Mutating a minibinder against a DUF1499 protein

The site on this DUF1499 domain-containing protein from Bacillaceae poses a mixed chemical problem. Its loops and strands set leucines and aromatic rings beside charged side chains and exposed backbone, so a partner must cover greasy surface while satisfying polar groups.

Target sequence: MSKSYHGVKDGQLAECPNSPNCVSTQTEKSDKQMQPLPFTGDLAETRRRLKQILNDMDRTSIEMETDTYIHAIVTTKLLRFKDDIEFYLDEQEGLVHFRSASRVGYSDLGVNRKRMENISELYQRRNEEEKA

Starting binder, 78 residues: QEEENIKLAVEIFKKFLKNRPGGEEFFARIRQAVENKDDEELDKLYEEVYDAFKKLGFDDEDIVEIFMAVIFLIEAEQ

Folding the sequences together gives this model.
């Protein structure tokens, strides 16, 4: 349970808790690990594409945005639980780091992982379409 | 409100169980998996009811949330 926070500290998103309702590209917990996404173009282009994906998602609101960070909240359809999606755009590595975590409960039936898998797929599909 | 939506989702799940053989045993399996924090068993239990809920006309998001409402209530009892 190290320091829980939203945002980026020393190039790091917050660590995931022990509960299964969190995934991250920067967690030391292997069962919660996901792979970061490559930039598409420069920093601004990468941020724009992530924002387009988030803005197309149901019940999703961007809460905060800087040049290198996006915080969005997803409100679930029936239960109205809040899940936090965070992106850290690491310009030096050309990598998009992310974290998706539920605010309440313990088990999430893989919802946070599935969400980030879907976002990753959409992100990669847009890259392929624009190259074409 | 959130509490009413959770109660409704649980009632949908309970009605579903009353209409199938072994419903009480199935609920007991869910309770045991929650108590043991057995995520692999919870995933299996979810998959066991998924197809039946799809045939009833629920979309994937509804089914996940109905099952999660049951998990949430059991967790609150502990």
């Amino acid at each position: 349970m190290s320091k829980s926070y939203h945002g980026v500290k020393d190039g790091q998103l917050a660590e995931c808790p022990n509960s299964p309702n969190c995934v991250s590209t920067q967690t030391e917990k292997s069962d919660k690990q996901m792979q970061p996404l490559p930039f598409t173009g420069d920093l601004a282009e990468t941020r724009r594409r992530l924002k387009q994906i988030l803005n197309d998602m149901d019940r999703t609101s961007i809460e905060m945005e800087t040049d290198t960070y996006i915080h969005a909240i997803v409100t679930t359809k029936l239960l109205r639980f809040k899940d936090d999606i965070e992106f850290y755009l690491d310009e030096q590595e050309g990598l998009v780091h992310f974290r998706s975590a539920s605010r309440v409960g313990y088990s999430d039936l893989g919802v946070n992982r599935k969400r980030m898998e879907n976002i990753s797929e959409l992100y990669q599909r847009r890259n392929e379409e624009e190259k074409a | 409100q959130e509490e009413e939506n959770i109660k409704l989702a649980v009632e949908i799940f309970k009605k579903f169980l009353k209409n199938r053989p072994g419903g009480e045993e199935f609920f007991a399996r869910i309770r045991q998996a929650v108590e043991n924090k057995d995520d692999e068993e919870l995933d299996k239990l979810y998959e066991e009811v998924y197809d039946a809920f799809k045939k009833l006309g629920f979309d994937d998001e509804d089914i996940v949330e109905i099952f999660m409402a049951v998990i949430f209530l059991i967790e609150a009892e502990q």

The helical binder presents mainly helix 4, flanked by helices 1 and 3. Every structure and outcome here comes from computation, not measurement. Each design mutates the parent sequence, meaning the best binder so far.

1. Following Asn5→Ile/Glu61→Tyr/Phe72→Ile, predicted binding is reduced. In helix 4, position 61 trades its salt bridge with target Arg59 for contacts with target Val111 and Asn118. Ile5 cannot keep asparagine's hydrogen bond to the target Leu78 backbone, while Ile72 still meets target Phe81. The whole binder shifts, so no single mutation can be blamed. The parent sequence stays.

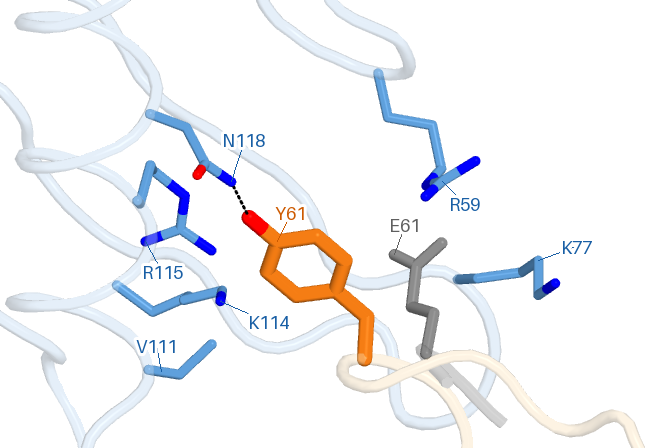
Glu61→Tyr with target Arg59, Lys77, Val111 and Asn118, showing the old side chain in gray, the new in orange and the target in blue. Only one of the repeated predictions is pictured each time, with dashes for its possible hydrogen bonds; the text goes by what most predictions agree on, which may be fewer bonds.

2. Glu61→Arg appears to compromise predicted binding severely. The glutamate pairs with target Arg59 and lies against target Lys77; with arginine, no reliable binding arrangement emerges. Charge repulsion from this basic patch is the likely cause, and Glu61 is retained.

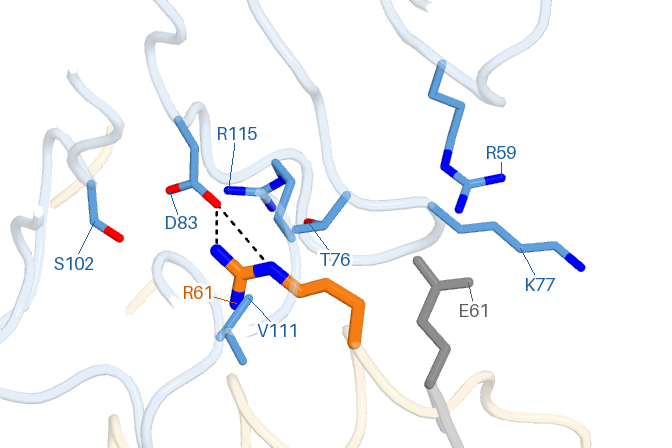
Glu61→Arg with target Arg59, Thr76 and Lys77.

3. Following Met68→Leu/Phe72→Tyr, the binder is predicted to bind more strongly. Both positions lie in helix 4. Leu68 covers target Asp108 and Leu109 as methionine did, perhaps benefiting from lower flexibility. Tyr72 keeps the contact with target Phe81 and adds Leu79 and Gly105. Both mutations enter the parent sequence.

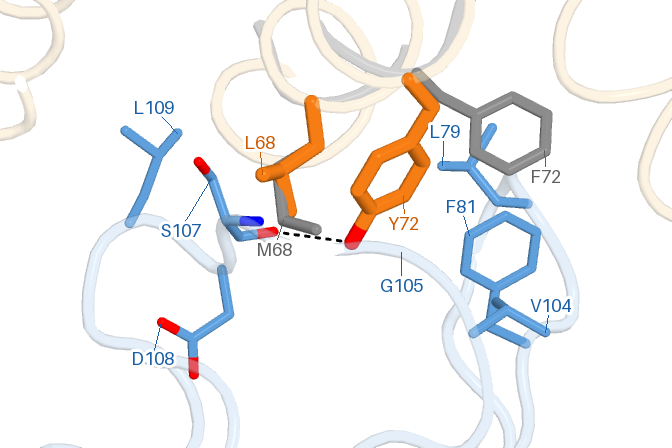
Met68→Leu/Phe72→Tyr with target Leu79, Phe81, Gly105, Asp108 and Leu109.

4. According to the prediction, Asp62→Glu/Leu68→Tyr/Ile71→Leu makes the binder worse at holding the target. Glu62 remains beside target Lys77 but loses the salt bridge. Tyr68 leaves target Leu109 to reach Phe81, Ser107 and the Val104 backbone, while Leu71 stays on Leu109. Either loss could matter, and all three mutations are discarded.

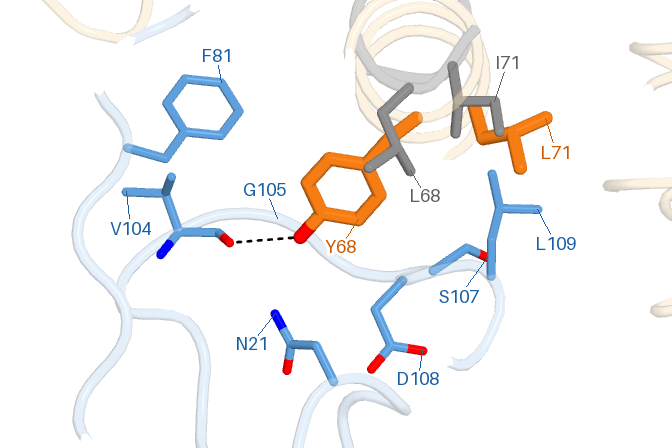
Leu68→Tyr/Ile71→Leu with target Phe81, Val104, Ser107, Asp108 and Leu109.

5. Following Tyr46→Ile/Glu61→Arg, modelled binding is greatly reduced. Tyr46, in helix 3, only grazes target Leu109, whereas Glu61 supplies the salt bridge to target Arg59. The mutant finds no dependable placement. Arg61 does this alone in design 2, so little can be learned about Ile46. Neither is kept.

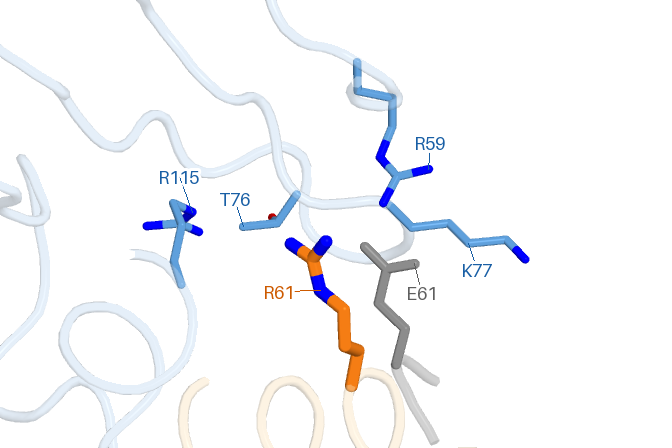
Glu61→Arg with target Arg59, Thr76, Lys77 and Arg115.

6. Ala9→Met/Leu68→Asn appears to weaken predicted binding sharply. Met9 reaches from helix 1 to target Leu78 and Leu79, where alanine hardly makes contact. Asn68, however, only brushes the target Asp108 and Leu109 that leucine covers. A polar amide plausibly suits this spot poorly, though the two effects are not separated. The pair is dropped.

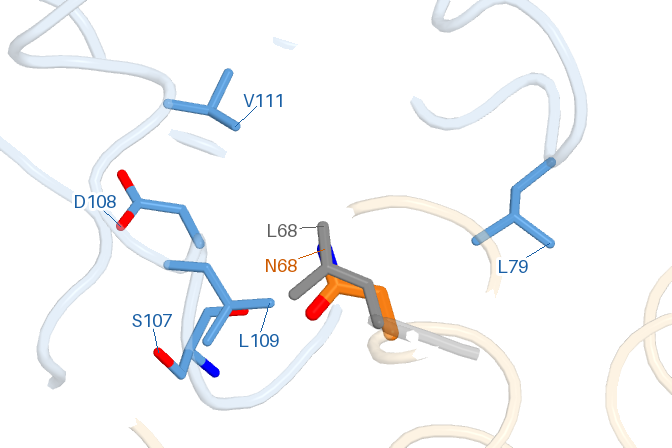
Leu68→Asn with target Leu79, Ser107, Asp108 and Leu109.

7. Following Tyr72→Phe, the binder is expected to bind about as strongly as before. Without its hydroxyl, the ring loses target Leu79 but keeps Phe81 and Gly105. This design differs from the start only by Leu68, suggesting that leucine provides most of the gain in design 3. Tyr72 remains in the parent sequence.

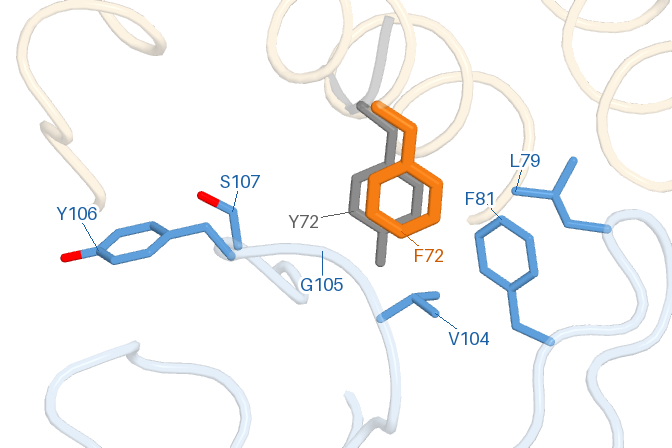
Tyr72→Phe with target Leu79, Phe81 and Gly105.

8. According to the prediction, Ala9→Glu makes the binder better at holding the target. Alanine scarcely reaches target Leu79, while glutamate lies against both Leu78 and Leu79. No salt bridge appears, so the benefit may come from its methylene groups covering the leucines while the carboxylate stays in water. Glu9 is carried forward.

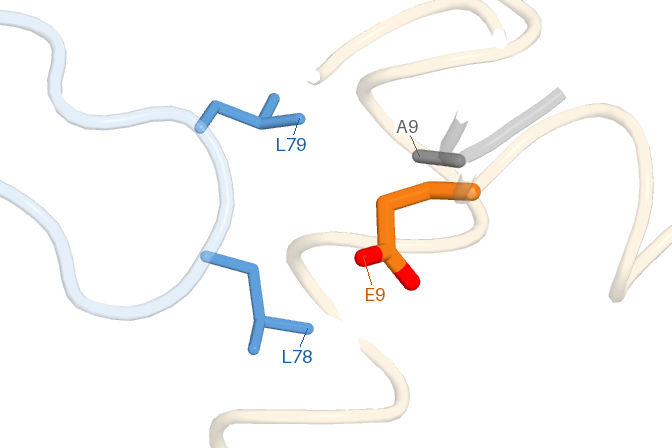
Ala9→Glu with target Leu78 and Leu79.

9. Following Asn5→Thr/Ile6→Leu/Glu61→Gln, computed binding is much reduced. Thr5 gives up the hydrogen bond that Asn5 now makes to the target Leu79 backbone. Position 6 moves from target Phe81 to Leu79, and binder Glu9 loses both leucines. Neutral Gln61 also forfeits the salt bridge to target Arg59. These losses cannot be disentangled, and the parent sequence stands.

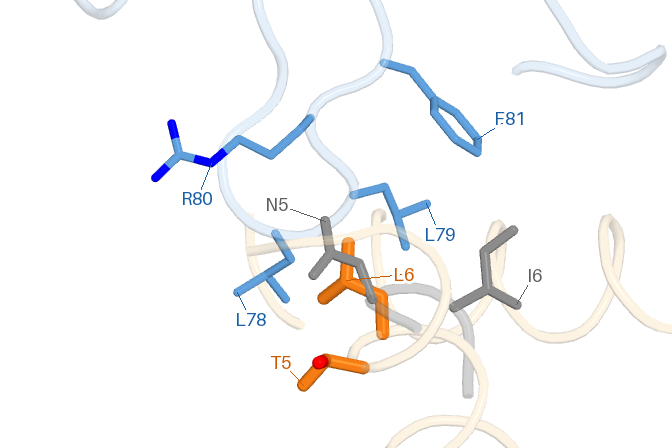
Asn5→Thr/Ile6→Leu with target Leu78, Leu79 and Phe81.

10. Leu42→Met/Tyr46→Leu/Ala69→Arg appears to compromise predicted binding heavily. In the parent sequence, the two helix 3 residues just skim target Leu109, and Ala69 sits against target Leu79. The mutant has no trustworthy bound structure. A long, charged arginine may not fit in alanine's place, but disturbed packing of helix 3 is also possible. None is retained.

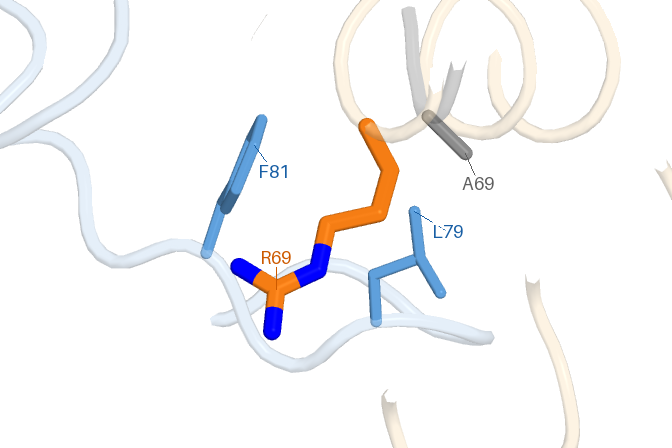
Ala69→Arg with target Leu79 and Phe81.

11. Following Asp59→Glu, the binder is predicted to bind about as well as before. This loop residue keeps its charge but exchanges a salt bridge with target Lys77 for a glancing contact. That bridge seems dispensable, perhaps because binder Asp62 also pairs with the lysine. Asp59 stays.

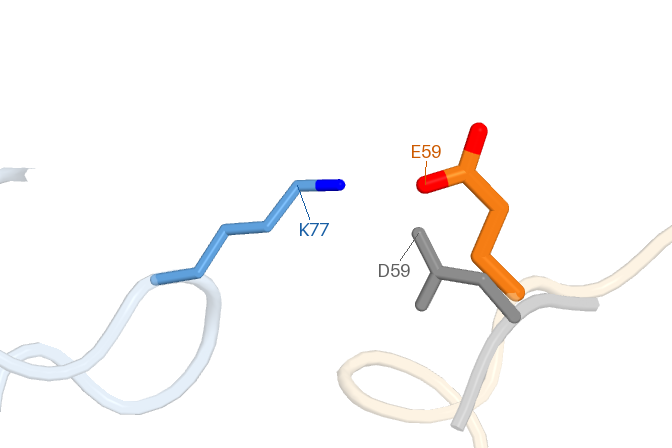
Asp59→Glu with target Lys77.

12. According to the prediction, Ile71→Ser makes the binder far worse at holding the target. Isoleucine rests on target Leu109, while the small, polar serine makes no lasting contact. Binder Glu2 and Asn5 also lose their contacts, and new ones elsewhere do not compensate. Hydrophobic bulk here probably helps seat the whole binder, and Ile71 is retained.

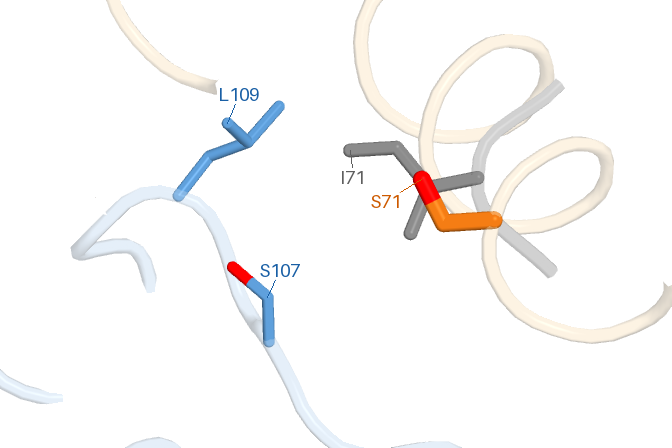
Ile71→Ser with target Ser107 and Leu109.

13. Following Leu8→Arg/Asp39→Asn/Asp43→Met, predicted binding is enhanced. Arg8 hydrogen-bonds to the target Leu78 backbone from a previously unengaged position in helix 1. In helix 3, Asn39 stays on target Pro20 and hydrogen-bonds to Ser107. Met43 replaces a marginal carboxylate contact with nonpolar packing on target Leu109, and binder Tyr46 joins it. Each change is chemically plausible, but none is tested alone. All three enter the parent sequence.

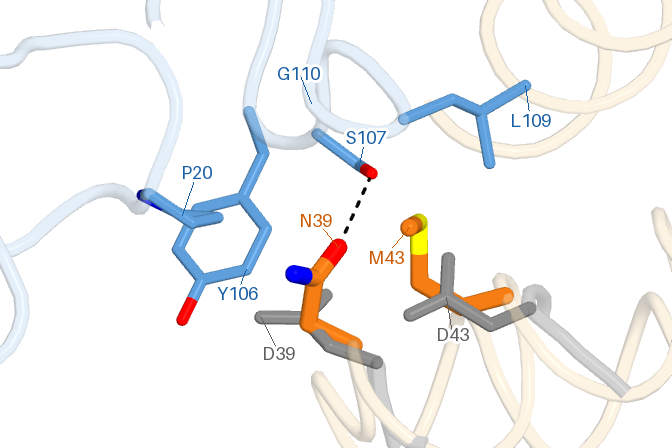
Asp39→Asn/Asp43→Met with target Pro20, Ser107 and Leu109.

14. Glu40→Asp appears to be neutral for predicted binding. Neither side chain at this helix 3 position makes sustained contact with the target, and the charge is conserved, which probably explains the tolerance. The parent sequence keeps Glu40.

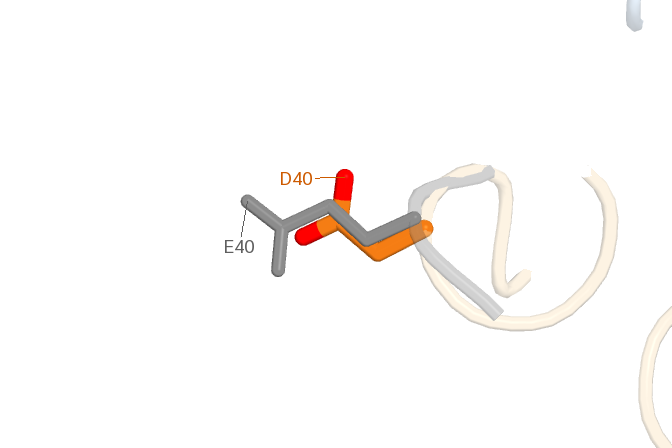
Glu40→Asp, with no target residue near enough to draw.

15. Following Glu9→Trp/Glu61→Asp, the binder is expected to bind much more weakly. Trp9 still covers target Leu78 and Leu79, but binder Glu2 and Asn5 disengage. The shorter Asp61 keeps its charge yet loses target Arg59 and Lys77. Insufficient reach at 61, crowding at 9, or both could be responsible. Both mutations are discarded.

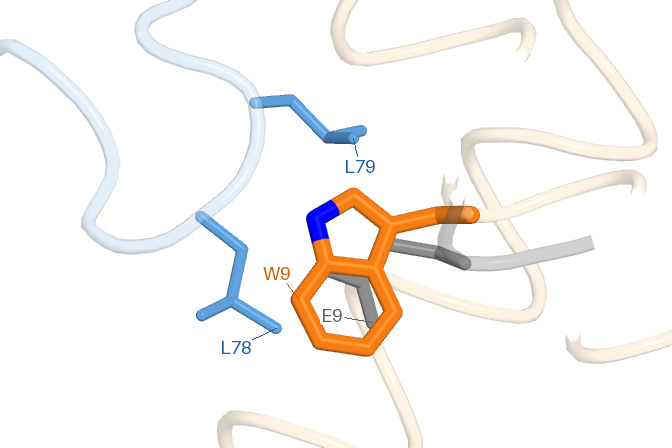
Glu9→Trp with target Leu78 and Leu79.

16. According to the prediction, Glu2→Ile/Glu35→Lys/Tyr72→Phe makes the binder no better or worse at holding the target. Ile2 meets target Phe81 as glutamate did, and position 35 in helix 2 remains off the interface. Phe72 swaps target Leu79 for Val104 while keeping Phe81 and Gly105, again suggesting that the hydroxyl is optional. The parent sequence is unchanged.

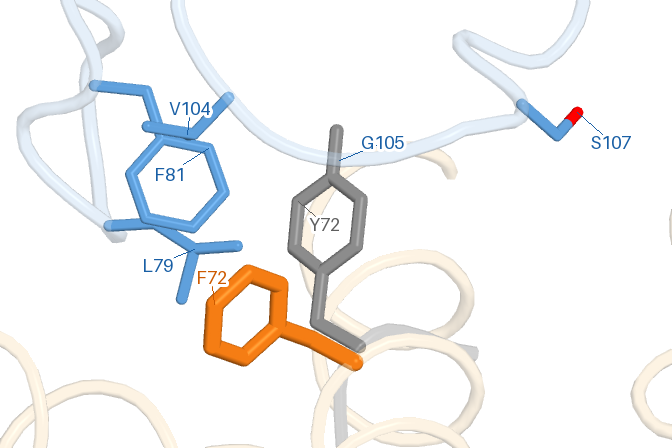
Tyr72→Phe with target Leu79, Phe81, Val104 and Gly105.

17. Following Asn39→Arg/Glu65→Leu, modelled binding is drastically reduced. Glu65, in helix 4, hydrogen-bonds to target Thr76 and the backbone of Lys77, Leu78 and Leu79, which a leucine side chain cannot do. No credible complex emerges. Losing that network is a likely cause, though Arg39 also replaces the asparagine that contacts target Pro20 and Ser107. Neither mutation is kept.

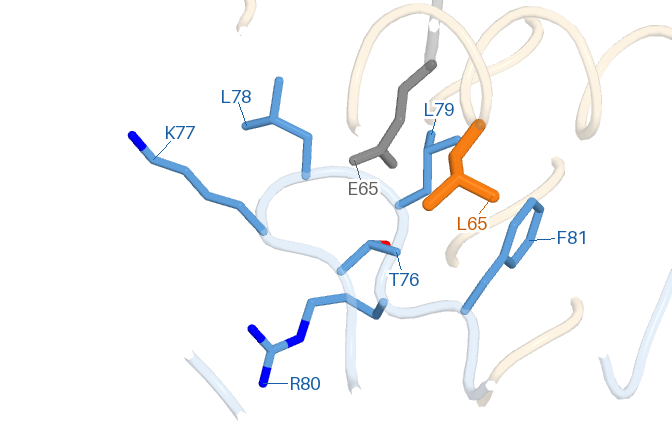
Glu65→Leu with target Thr76, Lys77, Leu78 and Leu79.

18. Ala28→Gln/Leu56→Gln/Val70→Ala appears to leave predicted binding essentially unchanged. These positions, in helices 2, 3 and 4, have no persistent target contact before or after. Binder Val64 picks up target Leu109 and Val111 without evident benefit. The parent sequence stays.

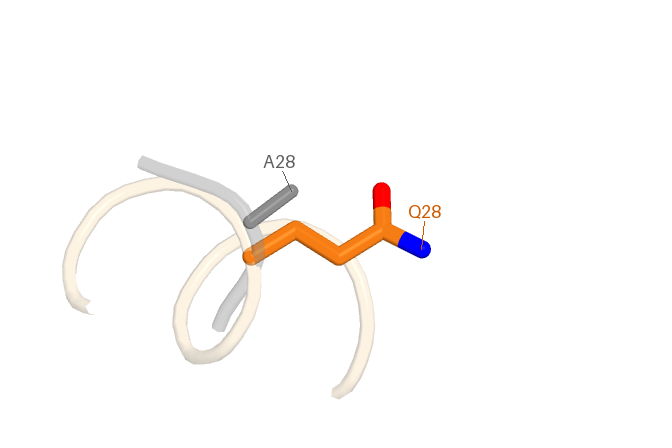
Ala28→Gln, with no target residue close enough to be shown.

The best binder is design 13, carrying Leu8→Arg/Ala9→Glu/Asp39→Asn/Asp43→Met/Met68→Leu/Phe72→Tyr. It is predicted to bind far better than the start, with a confidently modelled interface.

Final sequence: QEEENIKREVEIFKKFLKNRPGGEEFFARIRQAVENKDNEELMKLYEEVYDAFKKLGFDDEDIVEIFLAVIYLIEAEQ

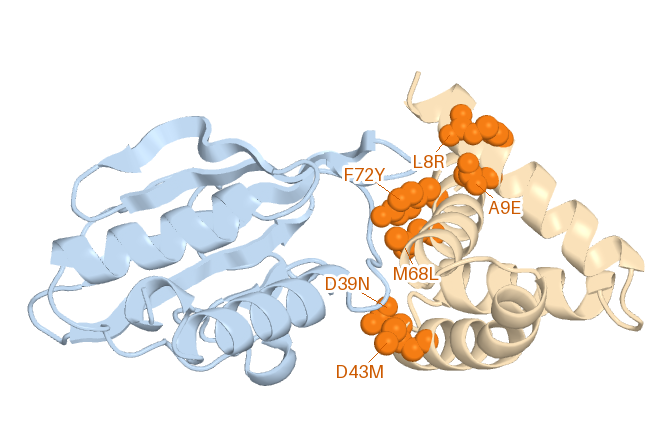
The final complex, with the target in pale blue, the binder in pale orange and side chains that differ from the start as orange spheres.

The predictions favor a binder that surrounds target Leu109 with nonpolar side chains: Ile71 and Leu68, supported by Met43, Tyr46 and Phe67. Target Phe81 accepts either phenylalanine or tyrosine at binder position 72. The basic patch and neighboring backbone favor acids, with Glu61 reaching target Arg59, Asp62 pairing with Lys77, and Glu65 bonding to the segment from Thr76 to Leu79. Around target Leu78 and Leu79, Glu9 improves on alanine, and Asn5 and Arg8 supply backbone hydrogen bonds. Asn39 meets target Pro20 and Ser107.

The clearest things to avoid are a positive charge at binder position 61 and a small polar residue at 71. Evidence from combined mutations also argues, less firmly, against other replacements of Glu61, leucine at 65, asparagine or tyrosine at 68, and arginine at 69.